Mutations in a nanobody directed against shikimate dehydrogenase

Target, shikimate dehydrogenase (NADP(+)) from Sphingomonadales: MTTAPYAEVIGDPIAQSKSPLIHRFWLKALGIEADYRKTHVSPADLADFVARRRDDPAWRGCNITVPHKIAALDLVEDRGDVRGSIGAINTIVRADDGALIGTNTDAAGFYAPLADLDLAGAPVTVIGTGGAARAVLFALARIGVDAVTILARNPLKGAALLASFGLKGDALAISPVAPPAALLVNATTLGMTGQPALTLDLGALSEDAVVYDIVYAPLDTPLLRAARARGLDTIDGLEMLVGQAAVAFELFFGAAPPRDRDEELRALLTA

Starting nanobody: EVQLVESGGGVVQPGGSLRLSCVASRIKVSLSVIAWYRQTPGNQRDWLATIDFSGLIKYADSVKGRFTVSRDNAKNTVYLQMNSLRPEDTALYYCRDIWSDYWGQGTLVTVSS

Predicted structure:
């Protein structure tokens, strides 16, 4: 039994998670005596897991991945109406009064590489309607973009999502041609290893458009290759992965991670 | 781009109080994760408090019970109310937007008799 502080990532499956590498890199860089682990938790075990961790004074919290991001909402307090806004959590943290609070760092992770871009009033296209798309739309509402076009298998679900975030725009069926935009976001698993490719004609995108793929395995997705072939700027999914981890790290350990070392961290993540 | 401007620092006697303000632009504090830090010369920045959109409020052990973080969404401002100030609280105080990794310029608090 260890008394050292720790946090963890939970999911089913979990072995593929790169979060322990990221957090341990920052813990070492800052000289913080703590650990970050990965723990397999099945859906049947989720409630018992949270109950056991609630009673562990060394536990600083956890990140949550598939399939627990929605179900975990039932196990934490929702003081900020995260259920009614983003609709999913990826982080549990203990508040000072002992309550477990669910929050979402994916939205912040998505936002981070866009923070210096002038996207206020810009048209944006988002592909997908799942949990990642919810985090993306929450972040876009913060930026104050113009219209958002959702490309979805079910356009009615896409339209409902726009309305729920108070975003102007339209929802369309996925097609082989991307509509005009200053930012195109893949918020699906398409293009991930073992999933169908995402293939779009990008000719309608503005000359200075950015193409952002949240997929990070592989990093060089078909979408990003098409964007680079057009000479467009790209953002890959490691940006969101590292960005969401940075917010979670600060919440768990009370220190800003050294983001000036991101190139070194990225090299470790891709080794 | 995100901008954060701290104010409200000054000189106060031990046991006194100050309220720091952090006015944000280009973001809504109601949708953000905002933290307060402080720094003395030659030392790392120390985390003090966090307030976020999920309703999470946390404090460092060194300031619990003395400092209170709050926000006013209409003024797009986060506050740090500092009570029972000690000489050890003398520092440059920063607000920080965790989402953008942006730091304000800081406001100086001096606690001396």
């Amino acid at each position: 039994m260890t008394t050292a502080p720790y946090a963890e990532v939970i999911g089913d499956p979990i072995a593929q998670s790169k979060s322990p590498l990221i957090h341990r890199f920052w813990l070492k860089a800052l000289g913080i005596e703590a650990d970050y682990r990965k723990t397999h938790v099945s859906p049947a075990d989720l409630a018992d897991f949270v109950a056991r961790r609630r009673d562990d004074p060394a536990w600083r919290g956890c990140n949550i991945t598939v399939p627990h991001k929605i179900a975990a909402l039932d196990l934490v307090e929702d003081r900020g109406d995260v259920r009614g806004s983003i609709g999913a959590i990826n982080t549990i943290v203990r508040a000072d009064d002992g309550a477990l609070i669910g929050t979402n760092t994916d939205a912040a992770g998505f936002y981070a590489p866009l923070a210096d871009l002038d996207l206020a009033g810009a048209p944006v296209t988002v592909i997908g309607t799942g949990g990642a798309a919810r985090a993306v739309l929450f972040a876009l509402a913060r930026i104050g973009v113009d219209a958002v076009t959702i490309l979805a298998r079910n356009p009615l679900k896409g339209a409902a999502l726009l309305a729920s975030f108070g975003l102007k725009g339209d929802a369309l069926a996925i097609s082989p041609v991307a509509p005009p935009a200053a930012l195109l976001v893949n918020a699906t698993t398409l293009g991930m290893t073992g999933q169908p490719a995402l293939t779009l004609d990008l000719g309608a995108l503005s000359e200075d458009a950015v193409v952002y793929d949240i997929v990070y395995a592989p990093l060089d997705t078909p979408l990003l290759r098409a964007a680079r072939a057009r000479g467009l700027d790209t953002i890959d999914g490691l940006e969101m992965l590292v960005g969401q981890a940075a917010v979670a790290f600060e919440l768990f350990f009370g220190a800003a991670p050294p983001r000036d070392r991101d190139e070194e961290l990225r090299a470790l993540l891709t080794a | 781009e995100v901008q954060l401007v701290e104010s409200g620092g000054g000189v106060v006697q031990p046991g006194g109080s100050l309220r720091l303000s952090c006015v944000a632009s280009r973001i809504k504090v109601s949708l953000s994760v905002i933290a307060w830090y402080r720094q003395t010369p030659g030392n790392q920045r120390d985390w003090l408090a966090t307030i976020d959109f999920s309703g999470l409020i946390k404090y460092a052990d060194s300031v619990k019970g003395r400092f209170t973080v709050s926000r006013d969404n209409a003024k797009n401002t986060v506050y740090l109310q500092m009570n029972s100030l000690r000489p050890e609280d003398t520092a440059l105080y920063y607000c920080r937007d965790i989402w953008s990794d942006y730091w304000g310029q800081g406001t100086l608090v001096t606690v001396s008799s």

The site is largely helical, with adjoining strands and loops. Binder CDR1 lies against target F138 and R142, CDR2 covers target strand residues V93, A95, I101 and T103, and CDR3 reaches target Y111, R142, V247 and E250. Numbering is sequential along each chain, and residues belong to the binder unless identified as the target's.

All structures and binding outcomes here are computed, with no measurements behind them. Each candidate is made from, and compared with, the best design so far, called the parent sequence.

Candidate 1. K58L replaces a lysine hydrogen-bonded to the backbone of target L251, and I98L alters a residue resting on target V247 and E250. Predicted affinity rises, and this becomes the parent sequence. L58 meets target V93 and A95, while L98 keeps the same partners. Leucine plausibly suits the nonpolar strand surface better than lysine, although the mutations are not tested separately.

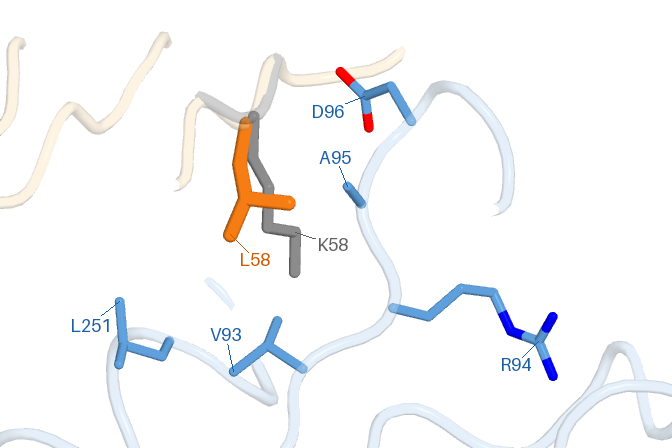
K58L, with the old side chain in gray, the new in orange, and target residues including V93, A95 and L251 in blue. Each close-up shows one of several predicted models, with close polar atoms joined by dashes; the text goes by what most predictions agree on, which may be fewer bonds.

Candidate 2. K28M changes a CDR1 residue hydrogen-bonded to the target backbone at A141 and R142; D97Q changes a CDR3 aspartate salt-bridged to target R142. The candidate is predicted to bind far worse. The nanobody shifts, M28 lies against target Y111 and I143, and Q97 finds no lasting partner. Loss of the charge pair is a likely contributor.

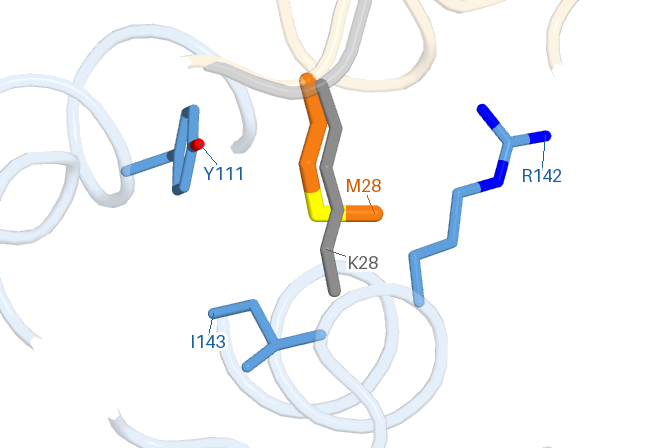
K28M near target Y111, R142 and I143, with the old binder overlaid on the new pose.

Candidate 3. V33L enlarges a CDR1 residue that grazes target L251, and D97E lengthens the acid paired with target R142. Predicted affinity is essentially unchanged, and the parent sequence stays. L33 gains fuller contact with target L251 and E97 keeps the salt bridge, suggesting that either acid can serve at position 97.

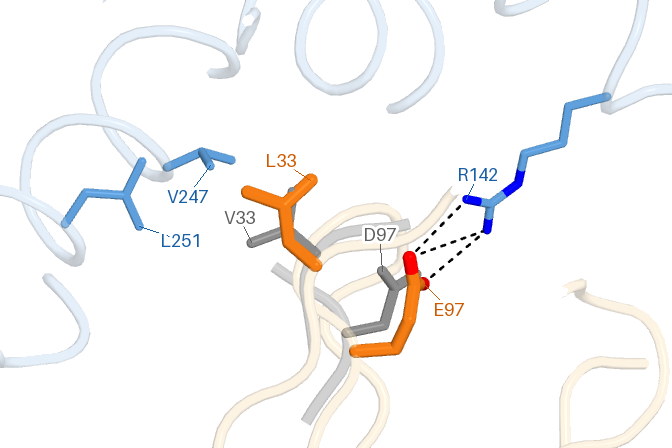
V33L and D97E with target R142, V247 and L251.

Candidate 4. S54R and G55Y enlarge neighboring CDR2 residues. S54 hydrogen-bonds to target T103 and the backbone of target R79 and G80, a loop that G55 only brushes. The pair is computed to be strongly unfavorable. R54 and Y55 rest on that loop, but the serine's hydrogen bonds disappear and F53 leaves target V82 and I86. This turn may have little room for bulk.

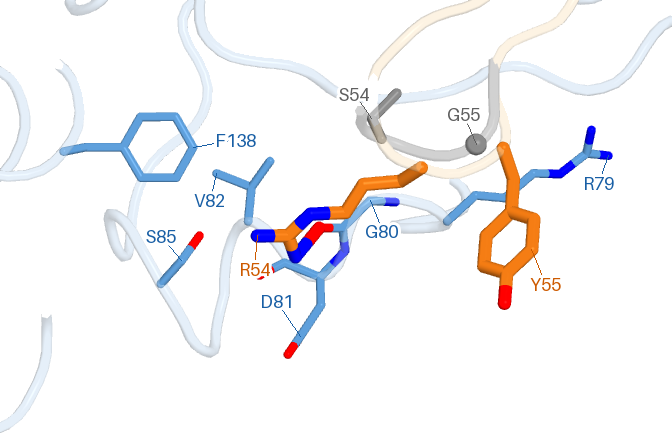
S54R and G55Y near target R79, G80 and V82, with the old binder overlaid on the new pose.

Candidate 5. In CDR2, T50M alters a residue in marginal contact with target L251, while F53G removes a ring seated against target V82, I86, N104 and F138. Predicted affinity falls sharply. M50 remains marginal, and the G53 backbone hydrogen-bonds to target R142 in a shifted pose. That bond probably cannot replace the ring's hydrophobic packing.

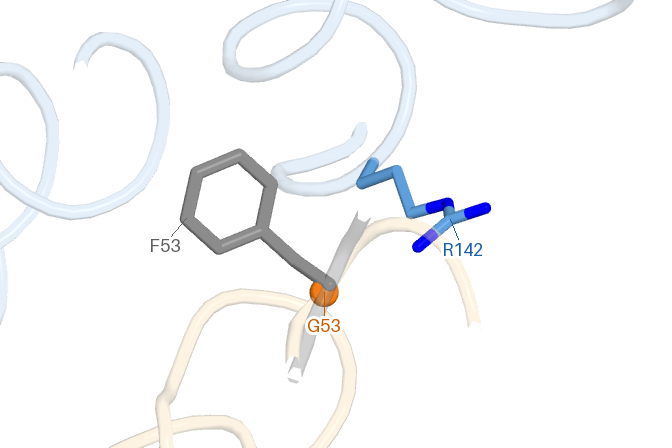
F53G near target R142, with the old binder overlaid on the new pose.

Candidate 6. L56F replaces a leucine lying on target V93, A95, I101 and L251, and L98H replaces one on target V247 and E250. The candidate is expected to bind about as well and is not retained. The pose moves: F56 contacts target R79, V93 and I101, while H98 meets target A108, G243 and V247 and makes a backbone hydrogen bond to target R259. Gains may offset losses.

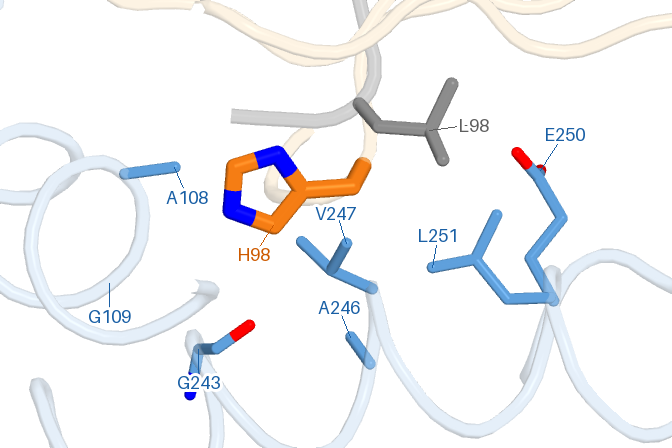
L98H with target A108, G243, V247 and E250.

Candidate 7. L58Y changes the leucine on target V93 and A95, and S100N changes a CDR3 serine that skims target Y111 and A115. This is expected to be a much weaker binder. The nanobody moves, leaving Y58 against target L251 and N100 just within reach of target A112. Tyrosine may be too large for the patch that leucine occupies.

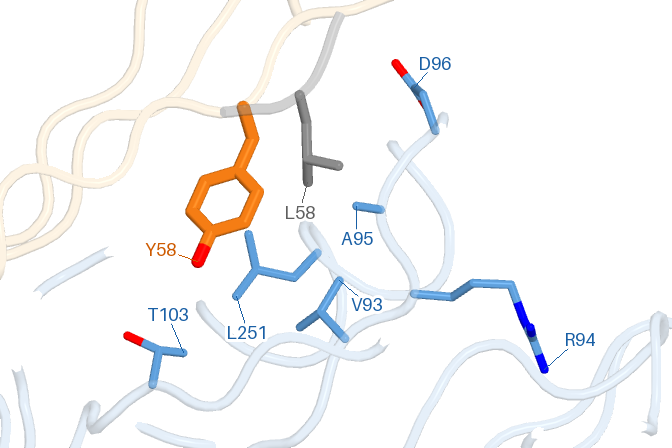
L58Y with target V93, A95 and L251.

Candidate 8. L98I restores the starting residue beside target V247 and E250, and D101N neutralizes a CDR3 aspartate resting on target R259. Predicted affinity holds roughly level, so the parent sequence is kept. I98 has the same partners, while N101 largely loses its contact. Both isomers appear acceptable at position 98, indirectly pointing to K58L for the gain in candidate 1.

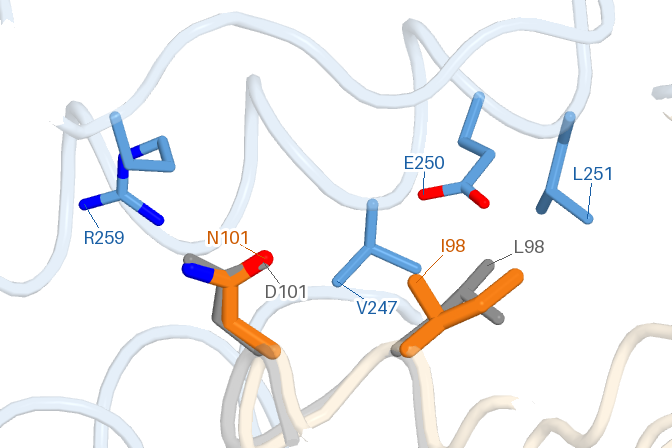
L98I and D101N with target V247, E250 and R259.

Candidate 9. K28N replaces the lysine bonded to the backbone of target A141 and R142, and L31H replaces a CDR1 leucine against target F138 and R142. The pair is computed to be about neutral and is not adopted. H31 keeps both partners, whereas N28 loses the hydrogen bonds. Those bonds seem dispensable, which casts further suspicion on D97Q in candidate 2.

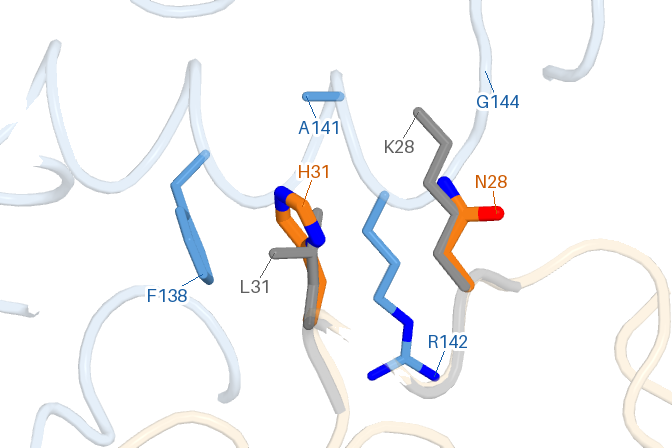
L31H and K28N with target F138, A141 and R142.

Candidate 10. S32D and A35D add acids to CDR1, where S32 hydrogen-bonds to target R142 and A35 lightly touches target E250. Binding is predicted to be far worse. D32 forms a salt bridge with target R142, but D35 sits close to the negatively charged target E250. Repulsion there probably outweighs any benefit from the new bridge.

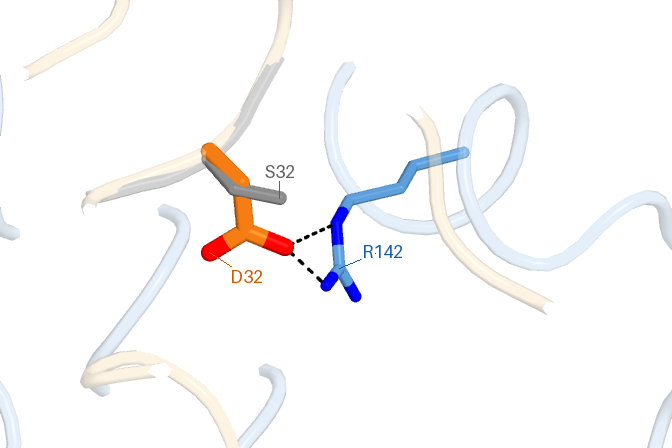
S32D with target R142.

Candidate 11. L56F again changes the leucine over target V93, A95, I101 and L251, now with D97Y at the salt bridge to target R142. Predicted affinity falls. In a shifted pose, F56 has the same partners as in candidate 6, and Y97 merely grazes target A112. Since L56F is tolerated in that earlier pairing, the missing acid is the likelier cause.

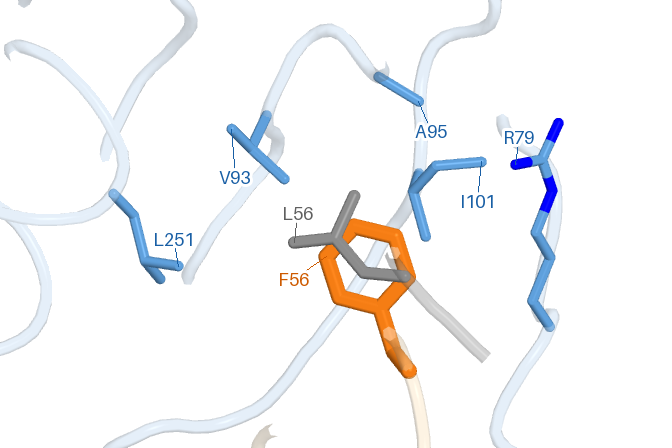
L56F with target R79, V93 and I101.

Candidate 12. R96Y and W99Y both alter CDR3. R96 forms a salt bridge with target E250, and W99 nestles among target A107, A108, Y111, F138, A139 and R142. The combination is computed to be highly unfavorable. The pose changes, with Y96 on target A256 and Y99 displaced to target G109, A112, M240 and G243. The lost charge pair, the vacated tryptophan site or both could be responsible.

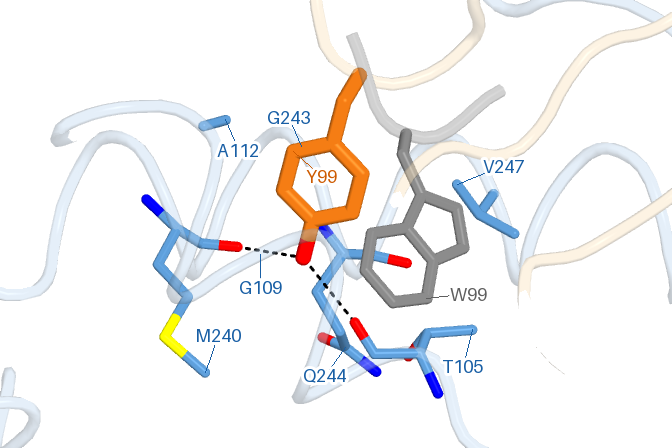
W99Y with target G109, A112, M240 and G243.

Candidate 13. L31Y replaces the leucine against target F138 and R142, and V33D replaces the valine that grazes target L251. The candidate is expected to be a stronger binder and becomes the parent sequence. Y31 keeps both partners, adds target A141 and hydrogen-bonds through its backbone to target R142. The broader ring may cover this helix better, although its effect is not isolated. D33 scarcely reaches target V247, so the contacts leave its role unexplained.

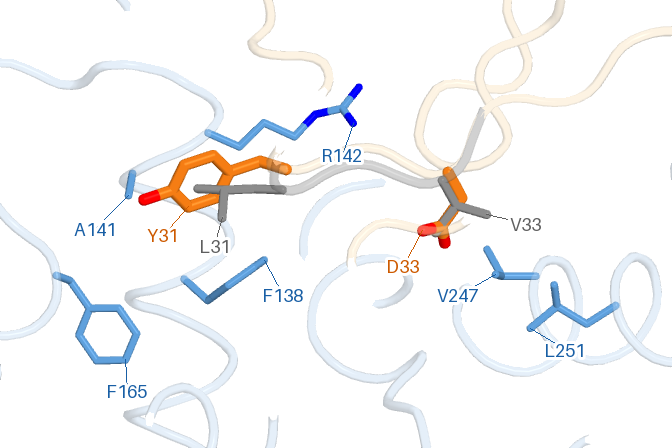
L31Y and V33D with target F138, A141, R142, V247 and L251.

Candidate 14. S32Q lengthens the residue hydrogen-bonded to target R142, and F53H changes the ring against target V82, I86, N104 and F138. The result is predicted to bind worse. Q32 loses the hydrogen bond, and Y31 loses its added contacts. H53 keeps target F138 and bonds to the backbone of target N104 but leaves target V82 and I86. A polar ring may suit this patch poorly, and the looser hold on target R142 may also matter.

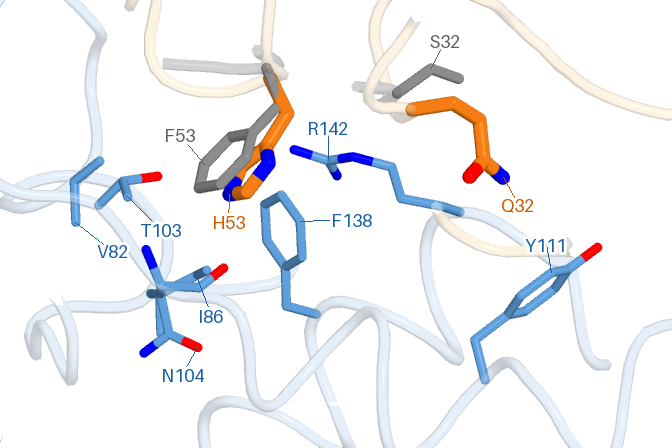
F53H and S32Q with target V82, I86, N104, F138 and R142.

Candidate 15. S54G trims a serine hydrogen-bonded to target G80 and T103, and D101S shortens the residue on target R259. Predicted affinity changes little, and the parent sequence stands. G54 keeps the backbone bond to target G80 but not the bond to target T103, while S101 retains only slight contact. The backbone seems to matter more than the hydroxyl at position 54.

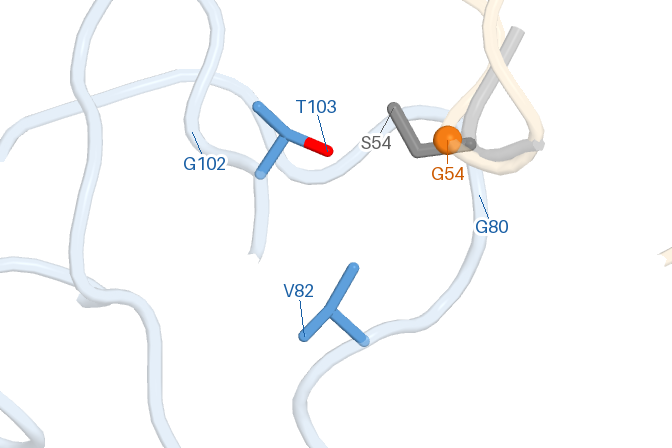
S54G with target G80 and T103.

The best design overall is candidate 13, carrying L31Y, V33D, K58L and I98L. It is predicted to bind far better than the starting nanobody, and its interface is modelled with confidence.

Final sequence: EVQLVESGGGVVQPGGSLRLSCVASRIKVSYSDIAWYRQTPGNQRDWLATIDFSGLILYADSVKGRFTVSRDNAKNTVYLQMNSLRPEDTALYYCRDLWSDYWGQGTLVTVSS

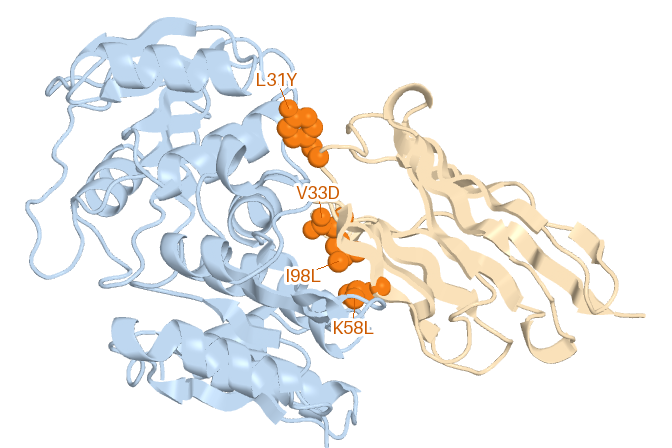
The final complex, with the target in pale blue, the binder in pale orange and side chains that differ from the start as orange spheres.

The predictions favor a binder that combines nonpolar packing with matched charges. Packing comes from F53 against target V82, I86 and F138, W99 among target Y111, F138 and their neighbors, and L56 and L58 over the target strands, with Y31 along the helix bearing target R142. Leucine or isoleucine serves at position 98. For charge, the favored designs keep an acid at 97 opposite target R142, supported by S32, and arginine at 96 opposite target E250. Positions 28, 33 and 101 appear more permissive.

Although every inference rests on paired mutations, the predictions argue against an acid at 35, an uncharged residue at 97, bulky side chains at 54 and 55, tyrosine at 58, and smaller or more polar replacements for F53 and W99.